Researcher: The target is Mini-ribonuclease 3 from Synechococcales.

Target sequence: MAGLAPSPPATALGPLQLAWLGDAVWELHQRLRRCRLPAKSQQLHQQVVEEVKAAAQARALERLEGVLTEEERDLVRRGRNRSGRGPRNGDPGAYGQATGFEALLGWLFLHDPPRLAELLDHLKENDP

Starting minibinder: PTQLERLLMEAKKAVEKLKGRIYALGVYLFENFGPFNKKDFNEIVSKHTKNLDDLFAHFMKDV

This is the structural model for those sequences.
Amino acid sequence: MAGLAPSPPATALGPLQLAWLGDAVWELHQRLRRCRLPAKSQQLHQQVVEEVKAAAQARALERLEGVLTEEERDLVRRGRNRSGRGPRNGDPGAYGQATGFEALLGWLFLHDPPRLAELLDHLKENDP
Amino acid sequence: PTQLERLLMEAKKAVEKLKGRIYALGVYLFENFGPFNKKDFNEIVSKHTKNLDDLFAHFMKDV
Repeated sequence: MAGLAPSPPATALGPLQLAWLGDAVWELHQRLRRCRLPAKSQQLHQQVVEEVKAAAQARALERLEGVLTEEERDLVRRGRNRSGRGPRNGDPGAYGQATGFEALLGWLFLHDPPRLAELLDHLKENDP
Repeated sequence: PTQLERLLMEAKKAVEKLKGRIYALGVYLFENFGPFNKKDFNEIVSKHTKNLDDLFAHFMKDV
């Protein structure tokens, strides 16, 4: 059955819906990794707030660019292209990159959780 | 509550947020891409809830 289409429900989600899911995946990751850190909880909460901002997500995407597959790069591009201008006070470039990043995370969560975990592990800089 | 308990409570809230989004996308798919039956809906939600449990276990294995 070469070319068998995947389940219609999973492939029917658009980049912004995937980004909406990926937003929650990223926040969960950032909170879970900080449960093991020795810093004060207020400091750790502030770090989560910074990591979920568009600028931090854009930087995370840049750190992944060398390891993404062509399919993953295409998904990022589609998310970036669907992001529009973003918040009025935000940086449109970072917003687009963040939307692409979140769409990638959302897609991997649904379709390739082992690959998602691999990429998230790659992004860890320090692990006490 | 300890600082660790507070951090875990926030992580659990993030888990519930993600479960809510999984469910909402499942409803969207069911409503817009029929003729999927209730079994197909339940399988989609269950599969992605299991994916969440696996991801949670992966990041908590050393905690």

All structures and binding outcomes here come from computation rather than measurement.

The first swap is L7D. In the binder's first helix, L7 rests against target C35, S41 and L44. Is predicted binding worse or better?

Modeller: Worse. No reliable pose emerges. A charged aspartate probably suits this largely nonpolar patch poorly.

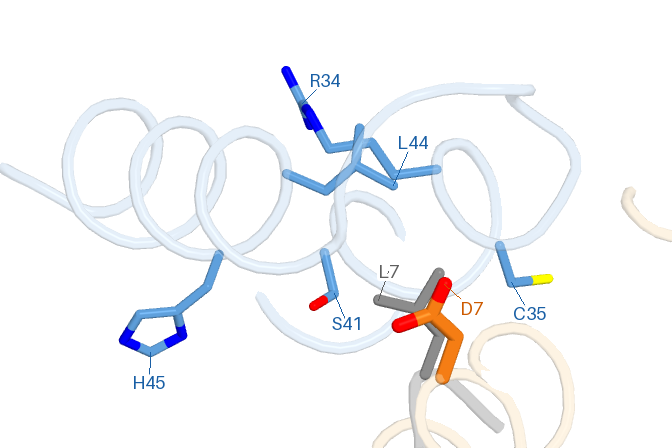
L7D near target C35, S41 and L44, with the old side chain gray, the new one orange and target residues blue. Throughout, dashed lines are the polar contacts of just the one model drawn; the text goes by what most predictions agree on, which may be fewer bonds.

Researcher: R21, on the same helix, lies against target W20, hydrogen-bonds to its backbone and forms a salt bridge with D23. How is R21F expected to fare against the incumbent, still the starting design?

Modeller: It fares worse, and its placement is uncertain. Phenylalanine's side chain can supply neither polar interaction, which likely explains the loss.

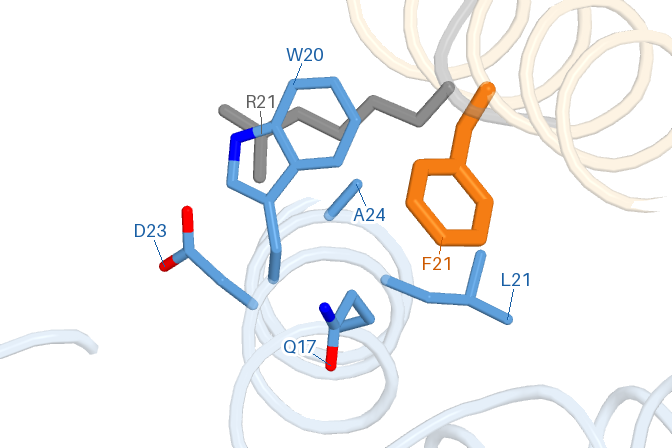
R21F beside target W20 and D23.

Researcher: Now R21F comes with F56S, at a second-helix position lacking steady target contact. Is the pair predicted to be affinity-enhancing, affinity-reducing or neutral?

Modeller: Affinity-reducing, again without a dependable pose. F56S does not rescue R21F, and its own effect is unresolved.

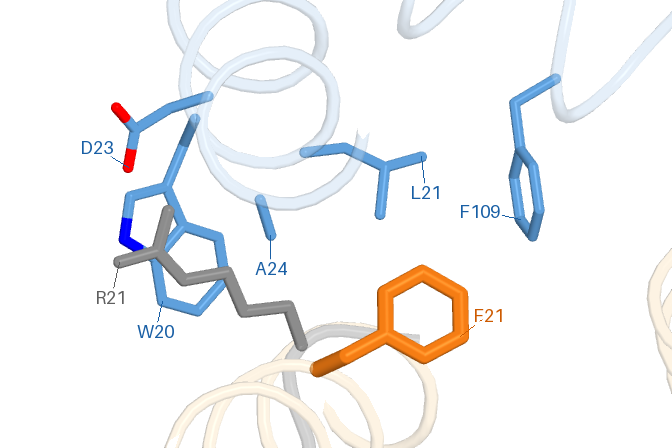
R21F near target W20 and D23, with the variant overlaid on the earlier design's pose.

Researcher: In the second helix, H48 touches target F109, and L52 touches target L28. Which way does modelled binding move with H48A and L52A?

Modeller: Sharply upward, and this design becomes the incumbent. A48 only grazes target F109 and L110, while A52 settles against F109. Smaller side chains may let the helix sit more snugly, though neither swap can be credited alone.

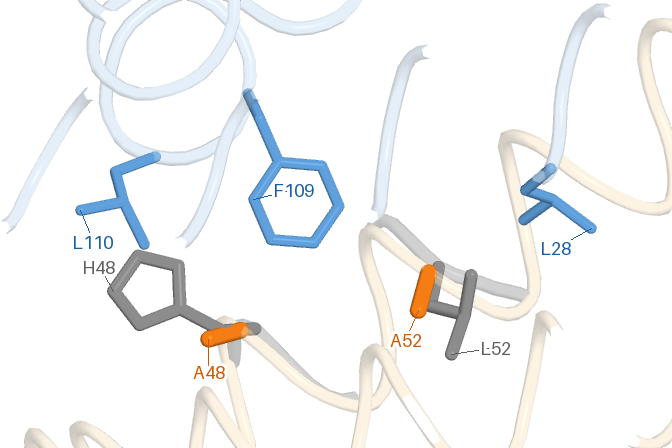
H48A and L52A with target L28, F109 and L110.

Researcher: On that background, first-helix L8 contacts target C35, and L29 contacts target P9 and L13. Is predicted binding worse or better with L8Y and L29M?

Modeller: Worse. M29 keeps both partners, but Y8 hardly reaches C35. That loosening may be responsible, although the swaps are not separated. A new backbone hydrogen bond between binder D62 and target R36 does not compensate.

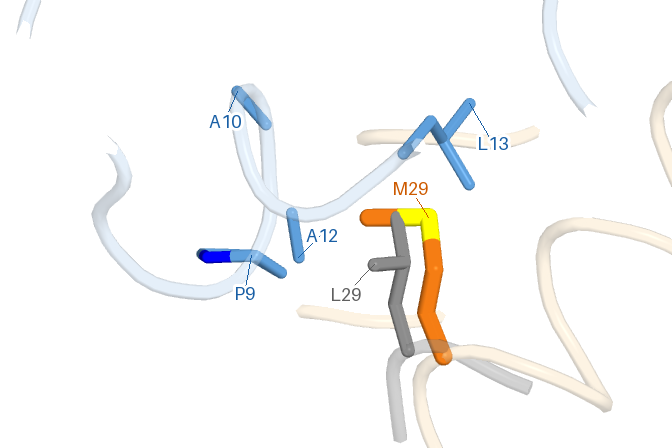
L29M near target P9 and L13.

Researcher: L7 sits on target C35, S41 and L44, and nearby E10 on target R31. How does L7W with E10D fare in the predictions?

Modeller: Far worse. W7 keeps its partners and adds target L37, while D10 just brushes R31. The bulky ring might shift the helix, but this pair alone cannot assign blame.

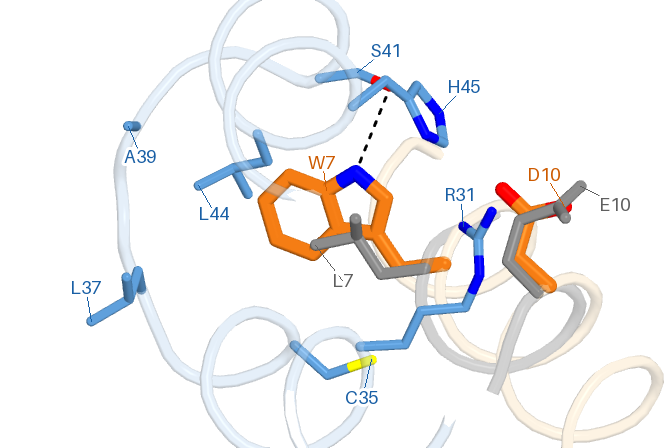
L7W and E10D among target R31, C35, L37, S41 and L44.

Researcher: Take E10D alone, shortening the side chain that lies on target R31. How would you classify its predicted effect on affinity?

Modeller: Neutral, so E10 stays. D10 contacts R31 and forms a salt bridge with it, for no clear gain. This points to tryptophan, alone or in combination, as the previous design's problem.

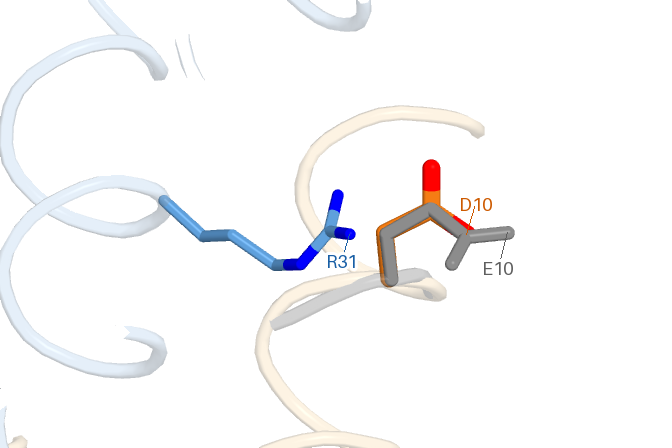
E10D beside target R31.

Researcher: In the incumbent, second-helix F56 leans on target L32. In which direction does F56W move computed binding?

Modeller: Downward. W56 has no lasting target contact, although the bond between binder D62 and target R36 appears again. The larger ring probably cannot fit where phenylalanine does.

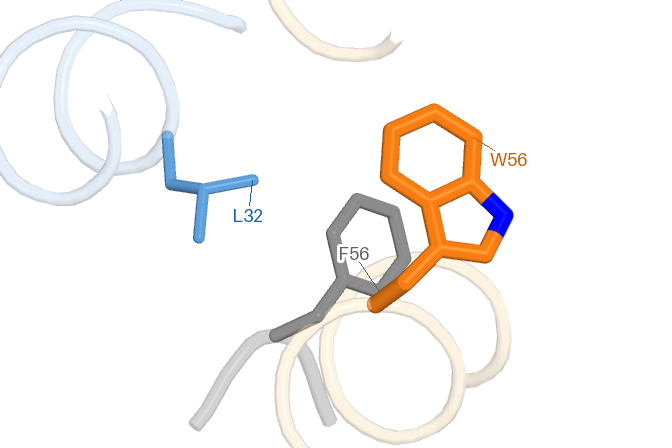
F56W near target L32.

Researcher: I44, also in the second helix, skims target P9. Is predicted binding worse or better with I44V?

Modeller: Neither; it is about unchanged, and I44 stays. V44 rests more fully on P9, and binder D62 bonds to target R36. This position seems to accept either branched nonpolar residue.

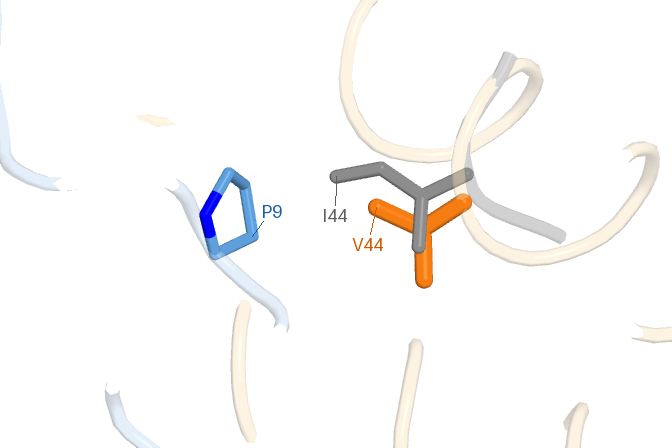
I44V beside target P9.

Researcher: Along that helix, D40 has no regular partner, while N51 touches target F109 and P113 and hydrogen-bonds to F109's backbone. How is D40F with N51K expected to fare?

Modeller: Worse. F40 reaches target P9, and K51 keeps both neighbours but lacks the hydrogen bond. Binder R21, Y28 and L29 also lose contact with target A24, Q17 and P9, respectively. Either the missing bond or displacement by F40 could be the cause.

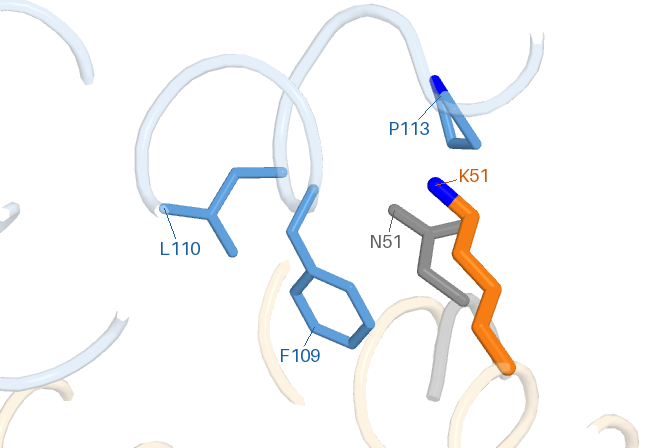
N51K near target F109 and P113.

Researcher: First-helix L18 nestles among target L21, A24, V25 and F109. Does L18I come out as affinity-enhancing, affinity-reducing or neutral in the model?

Modeller: Affinity-reducing. I18 trades target L21 for L28, and binder Y28 loses target Q17, despite added contacts from binder K17, R21 and L29. Branching nearer the backbone may suit this hydrophobic pocket less well.

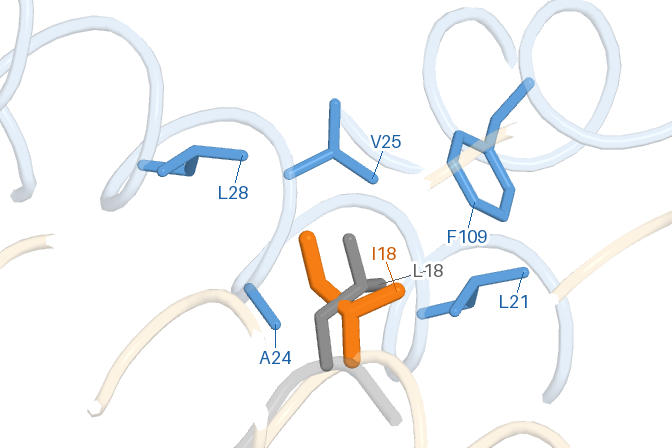
L18I among target L21, A24, V25, L28 and F109.

Researcher: P35, in the loop between the binder's helices, makes no consistent target contact. Which way does predicted binding go with P35F?

Modeller: Downward. F35 finds no steady partner either, and binder V63 gains a backbone hydrogen bond to target R36. The contacts do not explain the decline; proline may help shape the loop.

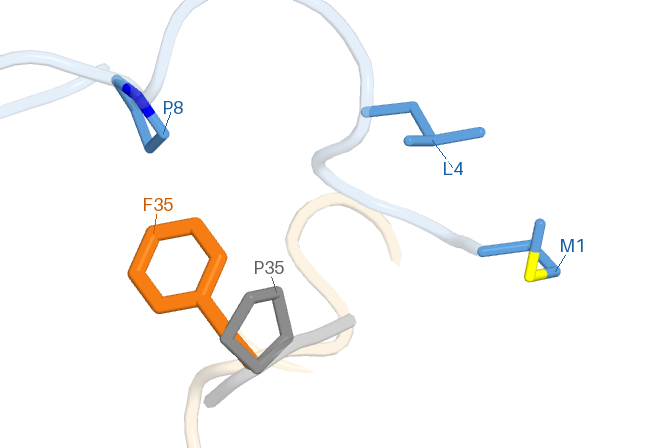
P35F with target M1, L4 and P8.

Researcher: First-helix V15 touches target L28. Is computed binding worse or better with V15H?

Modeller: Better, so V15H joins the incumbent. H15 still meets L28, and binder A14 now touches target E27. The flat ring may seat the helix more favorably.

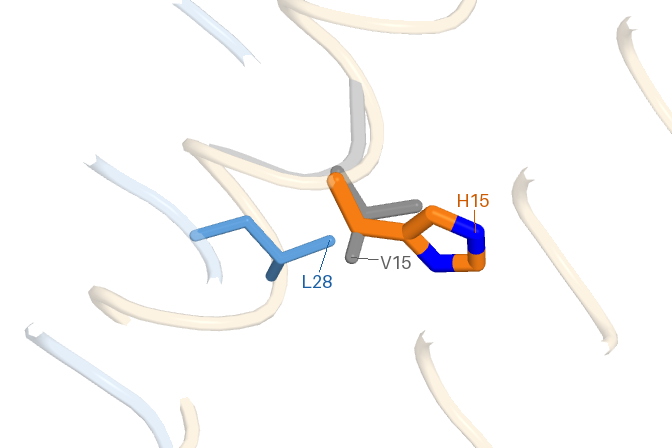
V15H beside target L28.

Researcher: Near the binder's N-terminus, Q3 hydrogen-bonds to the backbone of target A39 and S41 and touches K40 and S41. Binder L18 occupies its hydrophobic pocket. How is Q3H with L18F predicted to fare?

Modeller: Far worse, with no trustworthy pose. Histidine could disrupt the hydrogen bonds, or phenylalanine could overfill the pocket; their effects cannot be separated.

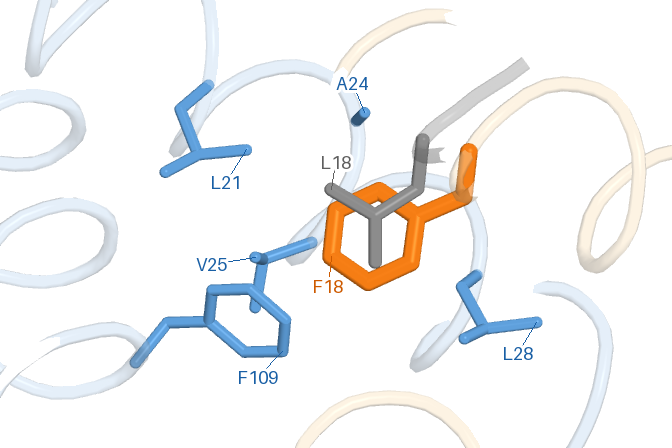
L18F among target L21, A24, V25 and F109.

Researcher: Back to L8, which lies against target C35. How would you classify L8S by predicted affinity?

Modeller: Affinity-reducing. S8 scarcely meets C35, though binder A11 gains contact with target R31. Both serine and tyrosine loosen the C35 contact, suggesting that leucine's size and nonpolar shape matter.

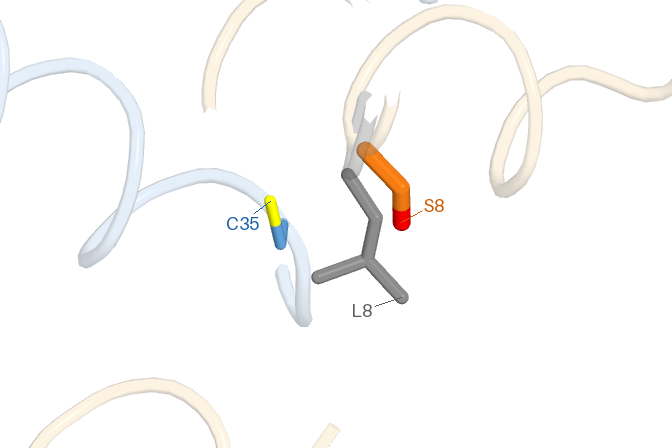
L8S beside target C35.

Researcher: Second-helix F59 contacts target H29, L32 and L120. In which direction does F59L take modelled binding?

Modeller: Upward, and the swap is carried forward. L59 keeps H29 and L32 and exchanges L120 for L28. Binder L55 gains target V25 and L28, and binder V63 gains L32. A smaller hydrophobic residue probably lets its neighbours settle closer.

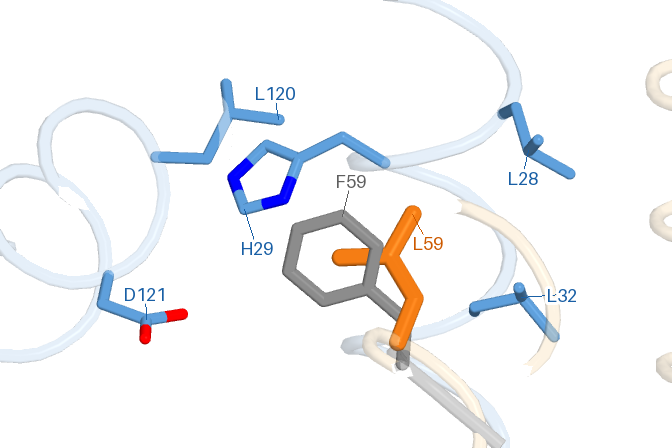
F59L among target L28, H29, L32 and L120.

Researcher: One turn away, L55 now sits against target V25, L28 and L116. Is predicted binding worse or better with L55F?

Modeller: Far worse. F55 merely grazes target L32. Binder H58 loses its contact with target A117 and its hydrogen bond to D121, and binder L59 leaves L28, although binder L18 regains target L21. The ring likely wedges the second helix away.

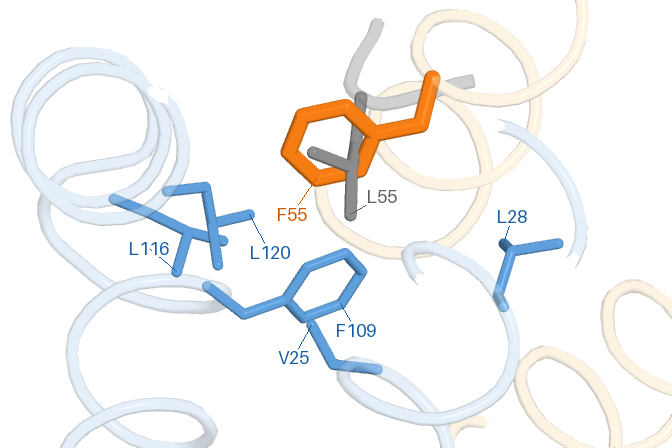
L55F near target V25, L28 and L116.

Researcher: Which design ranks highest overall?

Modeller: The one carrying V15H, H48A, L52A and F59L. It is predicted to bind far better than the start, with a confidently modelled interface.

Final sequence: PTQLERLLMEAKKAHEKLKGRIYALGVYLFENFGPFNKKDFNEIVSKATKNADDLFAHLMKDV

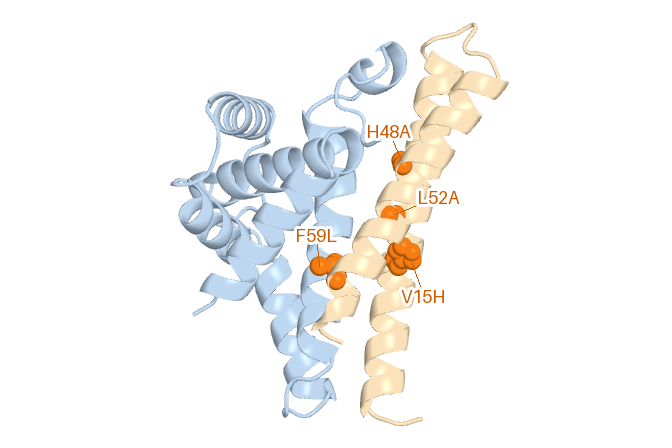
The whole final complex, with the target pale blue, the binder pale orange and side chains that differ from the start as orange spheres.

Researcher: What does this target want from a binder?

Modeller: The predictions favor moderately sized nonpolar side chains against target V25, L28, L32, C35 and F109. On the binder, that means leucine at 7, 8, 18, 55 and 59, alongside paired alanines at 48 and 52. Rings suit particular places: histidine at 15 against target L28, and phenylalanine at 56 against target L32.

They also favor keeping binder P35 in the loop and R21 against target W20 and D23. The hydrogen bonds from binder Q3 and N51 to the target backbone look worth preserving, though that evidence comes from paired swaps. Positions 10 and 44 tolerate conservative shortening.

The predictions disfavor aspartate at 7, serine at 8, isoleucine at 18, and bulkier aromatics at 55, 56 and probably 7. An added contact does not by itself improve predicted binding; the fit of both helices appears to matter more.